Substitutions in a minibinder against a Xaa-Pro dipeptidyl-peptidase-like domain

An arginine projects from a helix beside a patch of aromatic and aliphatic side chains, offering both charge and a surface for packing. It belongs to the target, a Xaa-Pro dipeptidyl-peptidase-like domain-containing protein from Alphaproteobacteria. All structures and binding effects here are computed, not measured, and may be mistaken.

Target sequence: MPDVIFNGPEGRLEGRYQPGKTPNAPVALILHPHPQFGGTMNNKVVYHLFHAFAQRGFATLRFNFRGVGRSQGEFDNGIGELSDAAAALDWLQTFNTDAPATWVAGFSFGAWISMQLLMRRPEIQALFQLPPLRINMISHSLPLARLRALWFRARQMISSHRLRYKS

Starting minibinder: SENLFNFIKTEEEEDEYLKGFAELVVNSQKEQGKSKETAEQGAYAVYDFAAKYMSEKQKEKLLKELEKALKEVN

Predicted structure:
């Protein structure tokens, strides 16, 4: 599985890329958690997400945010990392122009970045997100009704966002 | 070491979470007019990942909910 290097807004970013099984494979971008919680592209959850999509034929990318591993720059509390994720998605799409779908998956901090990326990138058609584990508001105490409402609202924002940009 | 679903305390909470999760994964594809094949490919990738962190009973519930949501595609 090849290492890749691509340009981010604050310098080079390193990643791991698995080409799709077909020329028109869908794409998946996998976002790692906060460095404080073992956040690298090699985090166990990120690794398993990456391989789950790759084994199903997705052209799949995981990468290190700025200031992680060999990626240049410094941690920017989500602001710069959103731009890094956008750059990674652009790279992934440039090499997969015939992809019929764009998936973004994230764990903890990466899930939070994926939500923000979704609101800015109308081509993202599906999102897989785990509850954020580092934020005290995540927990077993969150009522199911609120969890369902959060997911329903995210879906409504996707639909509203796409309509606005598609038209 | 992989208790990603420990925030779920009851069987009822589990059922609602797995249903909501399956619906979210599949319905974004449905709203885009994507083929059932495209939605299935992503749904099964999510299943393969989630199954690593679930009991056999939870895996069966998730698969049933994913397949139920996929029947609504198109």
């Amino acid at each position: 599985m090849p290492d890749v290097i691509f340009n981010g807004p604050e310098g080079r970013l390193e990643g791991r890329y698995q080409p799709g099984k077909t020329p028109n494979a869908p794409v998946a971008l996998i976002l790692h958690p906060h460095p404080q919680f073992g956040g690298t592209m090699n985090n166990k959850v990120v690794y398993h997400l990456f391989h789950a999509f790759a084994q199903r034929g997705f052209a799949t990318l995981r990468f290190n945010f700025r200031g992680v591993g060999r990626s240049q720059g410094e941690f920017d509390n989500g602001i710069g990392e959103l731009s890094d994720a956008a750059a990674a998605l652009d790279w992934l799409q440039t090499f997969n122009t015939d992809a019929p779908a764009t998936w973004v998956a994230g764990f903890s901090f990466g899930a939070w970045i994926s939500m923000q990326l979704l609101m800015r990138r109308p081509e993202i058609q599906a999102l897989f997100q785990l509850p954020p584990l580092r934020i005290n508001m995540i927990s077993h105490s969150l009522p199911l009704a609120r969890l369902r409402a959060l997911w329903f609202r995210a879906r409504q924002m996707i639909s509203s966002h796409r309509l606005r940009y598609k038209s | 070491s992989e208790n990603l679903f420990n925030f779920i305390k009851t069987e009822e909470e589990e059922d609602e979470y797995l249903k909501g999760f399956a619906e979210l994964v599949v319905n974004s594809q449905k709203e885009q007019g994507k083929s059932k094949e495209t939605a299935e490919q992503g749904a099964y990738a999510v299943y393969d990942f989630a199954a690593k962190y679930m009991s056999e009973k939870q895996k069966e519930k998730l698969l049933k909910e994913l397949e139920k949501a996929l029947k609504e595609v198109n």

That arginine is Arg56, and the binder's second helix meets it with Gln41, Tyr44, Ala45 and Asp48. Each round substitutes binder residues in the incumbent, the best design so far.

Round 1. Glutamate 14 to glutamine, asparagine 27 to threonine and valine 46 to threonine: the modelled interface deteriorates sharply, with no reliable pose. Binder Val46 packs on target Phe128, whereas Glu14 and Asn27 make little or no contact. A hydroxyl may be unwelcome against that ring, though the substitution is not tested alone.

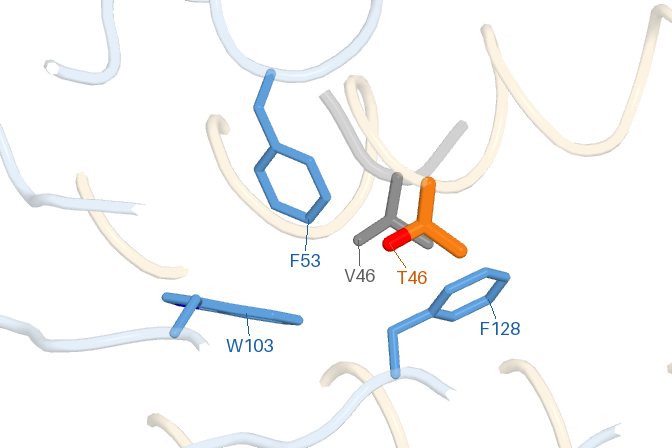
Valine 46 to threonine near target Phe53, Trp103 and Phe128, with the old side chain gray, the new one orange and target residues blue. The close-ups each come from a single predicted structure, whose polar contacts are dashed; only those that persist from model to model count as bonds in the text.

Round 2. Glutamine 29 to alanine, glutamine 32 to lysine and lysine 34 to phenylalanine leave predicted binding about level, so the incumbent stays. The pose shifts, position 29 loses target Trp103, and position 32 keeps target Gln125. Binder Phe34 trades a hydrogen bond to the target's Pro100 backbone for packing on Ala101 and Gln125. Gains and losses may cancel.

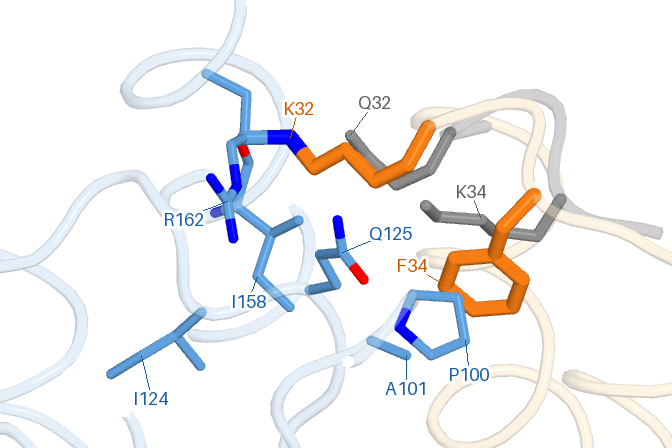
Glutamine 32 to lysine and lysine 34 to phenylalanine, with target Pro100, Ala101, Ile124 and Gln125.

Round 3. With glutamine 32 to lysine and leucine 66 to isoleucine, the modelled interface is essentially unchanged in quality, and neither is kept. Position 66 makes no lasting contact either way. Binder positions 32 and 29 lose target Gln125 and Trp103, perhaps offset as binder Leu4 and Val46 gain target Leu130 and Phe53.

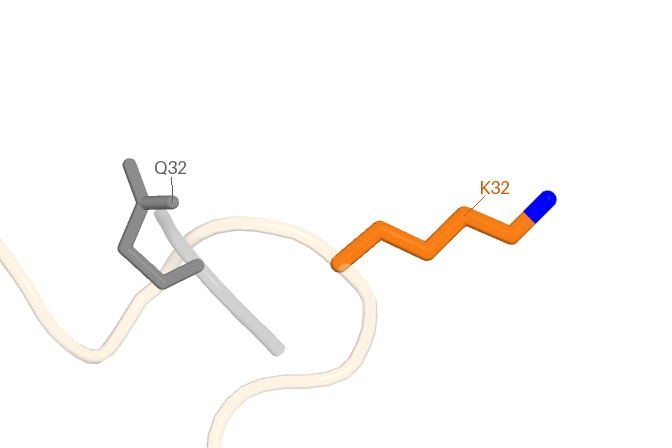
Glutamine 32 to lysine, with the old binder laid onto the new pose and no target residue close enough to draw.

Round 4. Leucine 4 to tyrosine, glycine 20 to aspartate and glutamine 41 to lysine give a far poorer predicted binder that cannot be placed with confidence. Binder Gly20 has no regular contact, but Leu4 lies against target Val45 and Phe107. Binder Gln41 packs on target Pro26 and Phe58 and hydrogen-bonds to the Arg56 backbone. Lysine there might be repelled by the arginine.

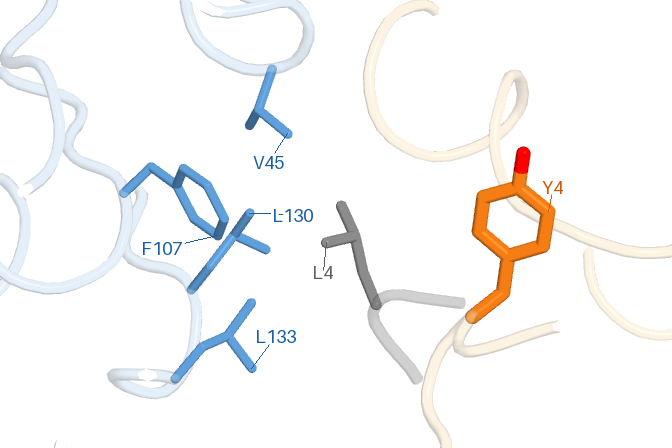
Leucine 4 to tyrosine, overlaid on the earlier pose beside target Val45, Phe107, Leu130 and Leu133.

Round 5. Leucine 4 to tyrosine with alanine 45 to tyrosine is predicted to weaken binding greatly, leaving no dependable pose. Binder Ala45 sits against target Phe53 and Arg56, where a ring probably lacks room. Tyrosine 4 recurs from round 4, however, and could also be responsible.

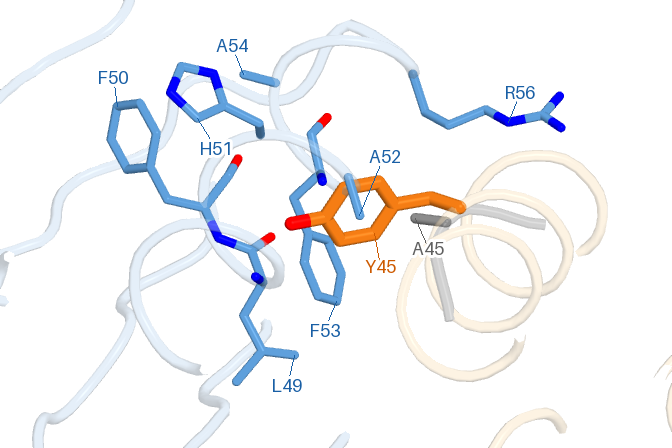
Alanine 45 to tyrosine, overlaid on the earlier pose near target Ala52, Phe53 and Arg56.

Round 6. After glutamate 12 to methionine, glutamine 41 to lysine and tyrosine 44 to methionine, the design is expected to be a much weaker binder, and its placement is uncertain. Binder Glu12 is away from the contacts. The other substitutions remove a ring that rests on target Arg56 and again bring positive charge near it; either could be costly.

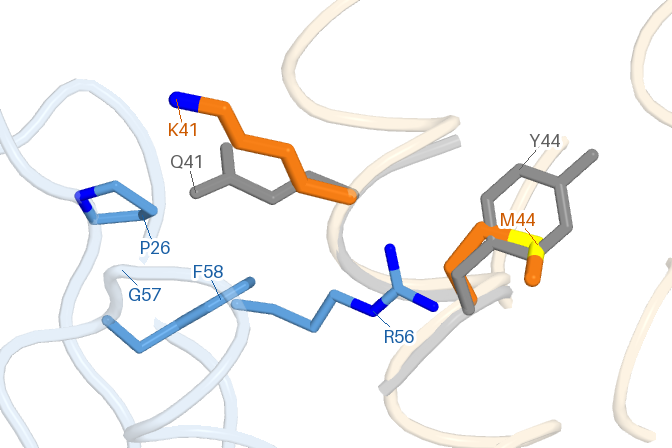
Glutamine 41 to lysine and tyrosine 44 to methionine, with target Pro26, Arg56, Gly57 and Phe58.

Round 7. Glutamine 32 to lysine, glutamine 41 to methionine and lysine 52 to leucine improve the modelled interface, and all enter the incumbent. In a shifted pose, binder Met41 gives up the backbone hydrogen bond but packs on target Pro26, Gly57 and Phe58, a surface plausibly suited to an uncharged chain. Binder Leu52 keeps the contact with target His48, while Lys32 retains target Gln125 and adds a hydrogen bond to His140. Lysine 32 brought no gain in earlier combinations, and the credit cannot be divided.

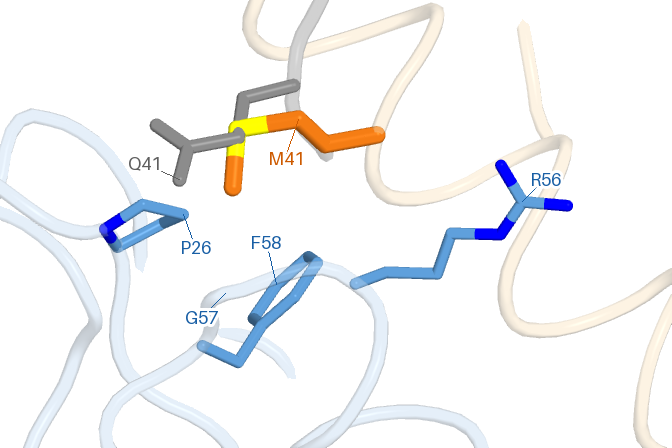
Glutamine 41 to methionine beside target Pro26, Arg56, Gly57 and Phe58.

Round 8. Threonine 38 to glutamine and phenylalanine 49 to tyrosine yield a much poorer predicted binder with no settled pose. Binder Thr38 only grazes the target, whereas Phe49 nestles among target Val45, His48, Leu49, Phe128 and Leu130. Burying a hydroxyl in this largely nonpolar pocket is the likelier problem.

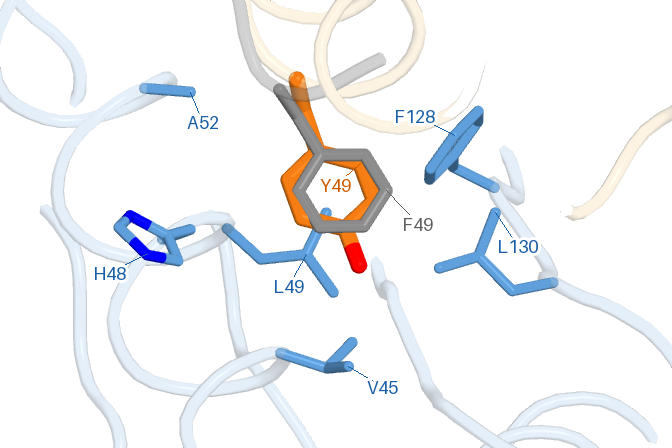
Phenylalanine 49 to tyrosine among target Val45, His48, Leu49, Phe128 and Leu130.

Round 9. On changing leucine 4 to glutamate and alanine 45 to serine, the modelled interface deteriorates severely, and no convincing pose remains. Binder Leu4 touches target Val45, Phe107 and Leu130, poor company for a carboxylate. Serine is small, but may be too polar against target Phe53.

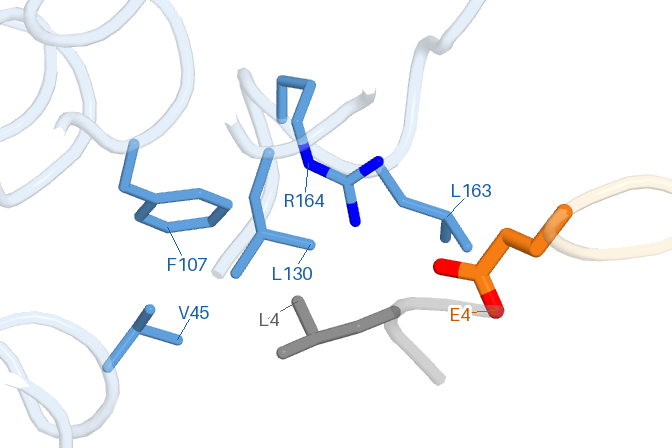
Leucine 4 to glutamate, overlaid on the earlier pose near target Val45, Phe107 and Leu130.

Round 10. Asparagine 6 to leucine, valine 25 to leucine and alanine 45 to glutamate are predicted to weaken binding drastically, with no trustworthy pose. Binder Asn6 has no persistent contact, and Val25 rests on target Trp103. Glutamate could in principle pair with target Arg56, but its size and charge probably fit badly against Phe53.

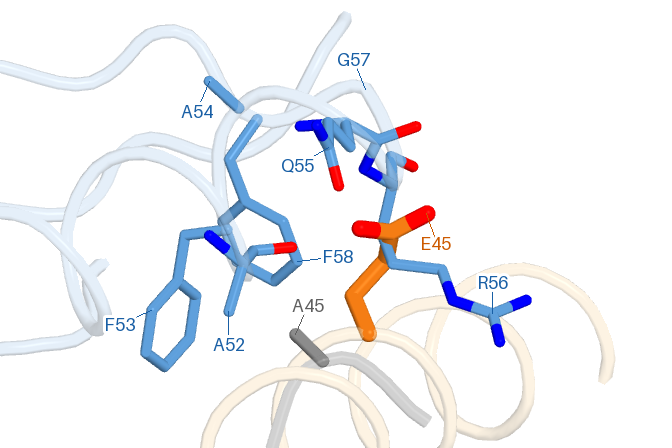
Alanine 45 to glutamate, overlaid on the earlier pose beside target Ala52, Phe53, Arg56 and Phe58.

Round 11. Glycine 42 to valine, tyrosine 44 to methionine and tyrosine 53 to serine make for a far poorer predicted binder, its pose unresolved. Binder Gly42 brushes target Phe58 and Trp103, so valine may crowd them. The two tyrosines also supply packing on target Arg56 and a hydrogen bond to target His48.

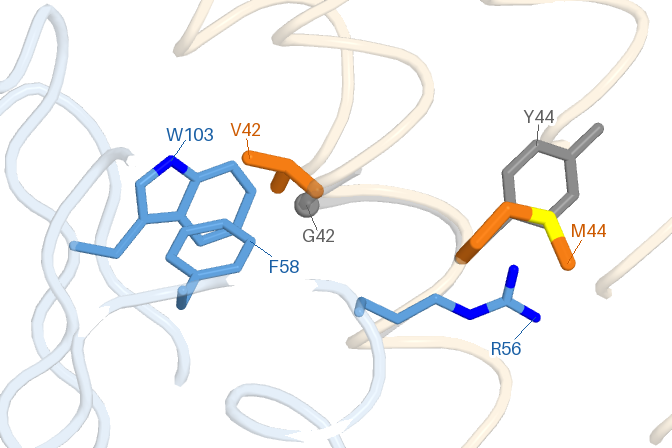
Tyrosine 44 to methionine and glycine 42 to valine, overlaid on the earlier pose with target Arg56, Phe58 and Trp103.

Round 12. Phenylalanine 21 to leucine with serine 55 to aspartate is predicted to strengthen binding, and both carry forward. Binder Leu21 packs on target Phe128 as phenylalanine did, and position 55 stays clear of the target. The contacts do not explain the gain.

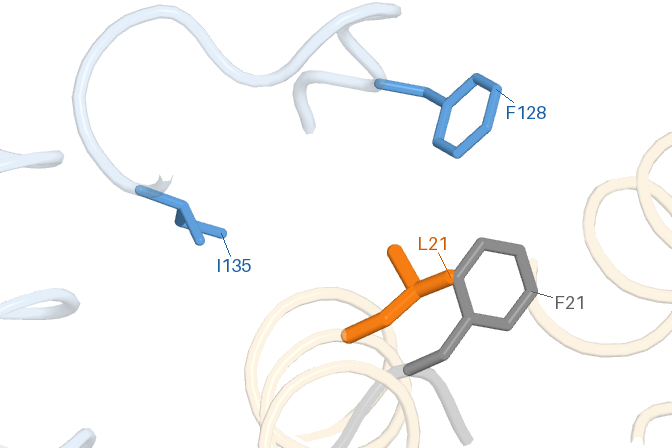
Phenylalanine 21 to leucine near target Phe128 and Ile135.

Round 13. Glutamate 31 to aspartate, alanine 39 to isoleucine and methionine 41 to glutamine produce a better predicted binder, the new incumbent. Positions 31 and 39 make no sustained contact, while binder Gln41 regains its hydrogen bond to the target's Arg56 backbone. The pose moves: binder Ser28 hydrogen-bonds to target Gln125, and Lys32 to the backbone of target Pro122 and Ile124. Binder Phe7 and Tyr17 leave target Pro132, and Leu21 leaves Phe128. The new hydrogen bonds may outweigh the lost packing, but no single substitution is isolated.

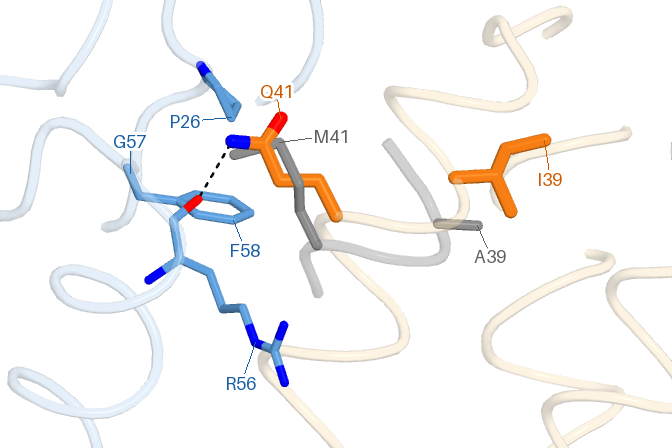
Methionine 41 to glutamine and alanine 39 to isoleucine, with target Pro26, Arg56, Gly57 and Phe58.

Round 14. With lysine 34 to methionine, glycine 42 to isoleucine and alanine 45 to tryptophan, a far weaker binder is expected, and no firm pose emerges. Methionine lacks the amine with which binder Lys34 can reach the target's Pro100 backbone. Added bulk at 42 and 45 probably holds the helix away from target Phe53, Phe58 and Trp103.

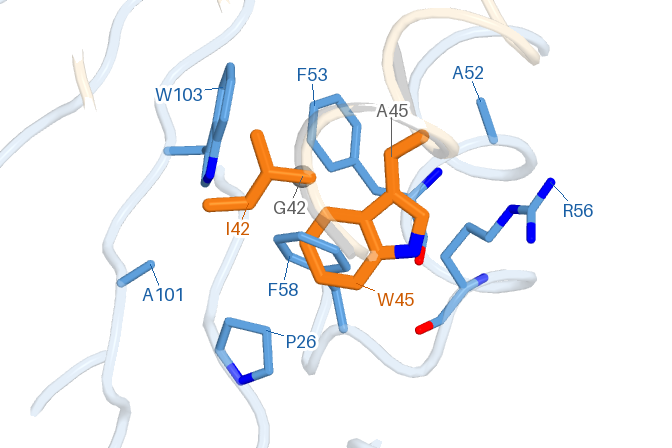
Alanine 45 to tryptophan and glycine 42 to isoleucine, overlaid on the earlier pose near target Phe53, Arg56, Phe58 and Trp103.

Round 15. Leucine 21 to tyrosine and glutamine 41 to glutamate cause the modelled interface to deteriorate markedly. Position 21 merely swaps a glancing contact with target Ile138 for one with Leu127. Binder Glu41 keeps target Phe58 but loses Pro26 and the Arg56 backbone hydrogen bond, plausibly because a carboxylate cannot donate to a carbonyl.

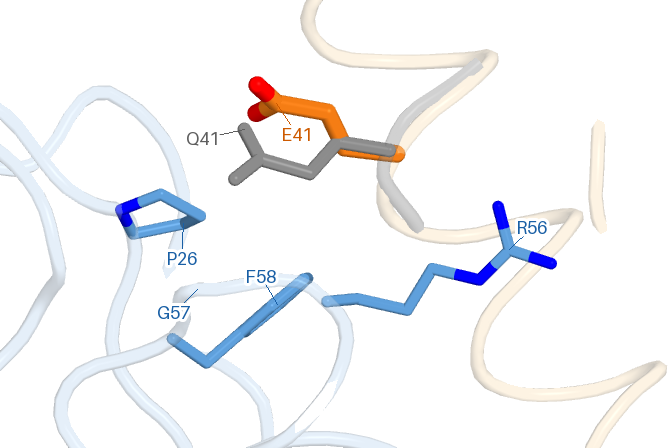
Glutamine 41 to glutamate beside target Pro26, Arg56, Gly57 and Phe58.

The best design overall comes from round 13 and is a far better predicted binder than the start, with a confidently modelled interface. It carries Leu21, Asp31, Lys32, Ile39, Leu52 and Asp55, with Gln41 restored.

Final sequence: SENLFNFIKTEEEEDEYLKGLAELVVNSQKDKGKSKETIEQGAYAVYDFAALYMDEKQKEKLLKELEKALKEVN

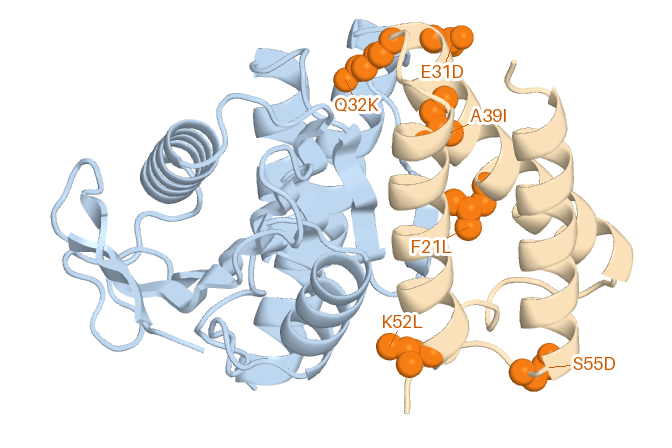
The final complex, with the target pale blue, the binder pale orange and side chains differing from the start as orange spheres.

The predictions favor a binder helix that surrounds target Arg56 with a ring at 44, a small nonpolar residue at 45 and a salt-bridging aspartate at 48. Position 41 suits an uncharged chain, glutamine or methionine, over target Pro26 and Phe58. Binder Phe49 and Val46 supply nonpolar packing, while Leu52 and Tyr53 meet target His48. Further along the site, binder Leu24 and Val25 cover target Ile138, and Ser28, Lys32 and Lys34 offer hydrogen bonds to target Gln125 and loop backbones.

The predictions disfavor charge at binder position 41, bulk at 42, anything larger or more polar than alanine at 45, hydroxyls at 46 and 49, and replacing Tyr44. Tyrosine or glutamate at 4 also fares poorly, although Leu4 is not among the final contacts. Each caution is an inference from substitutions made in combination.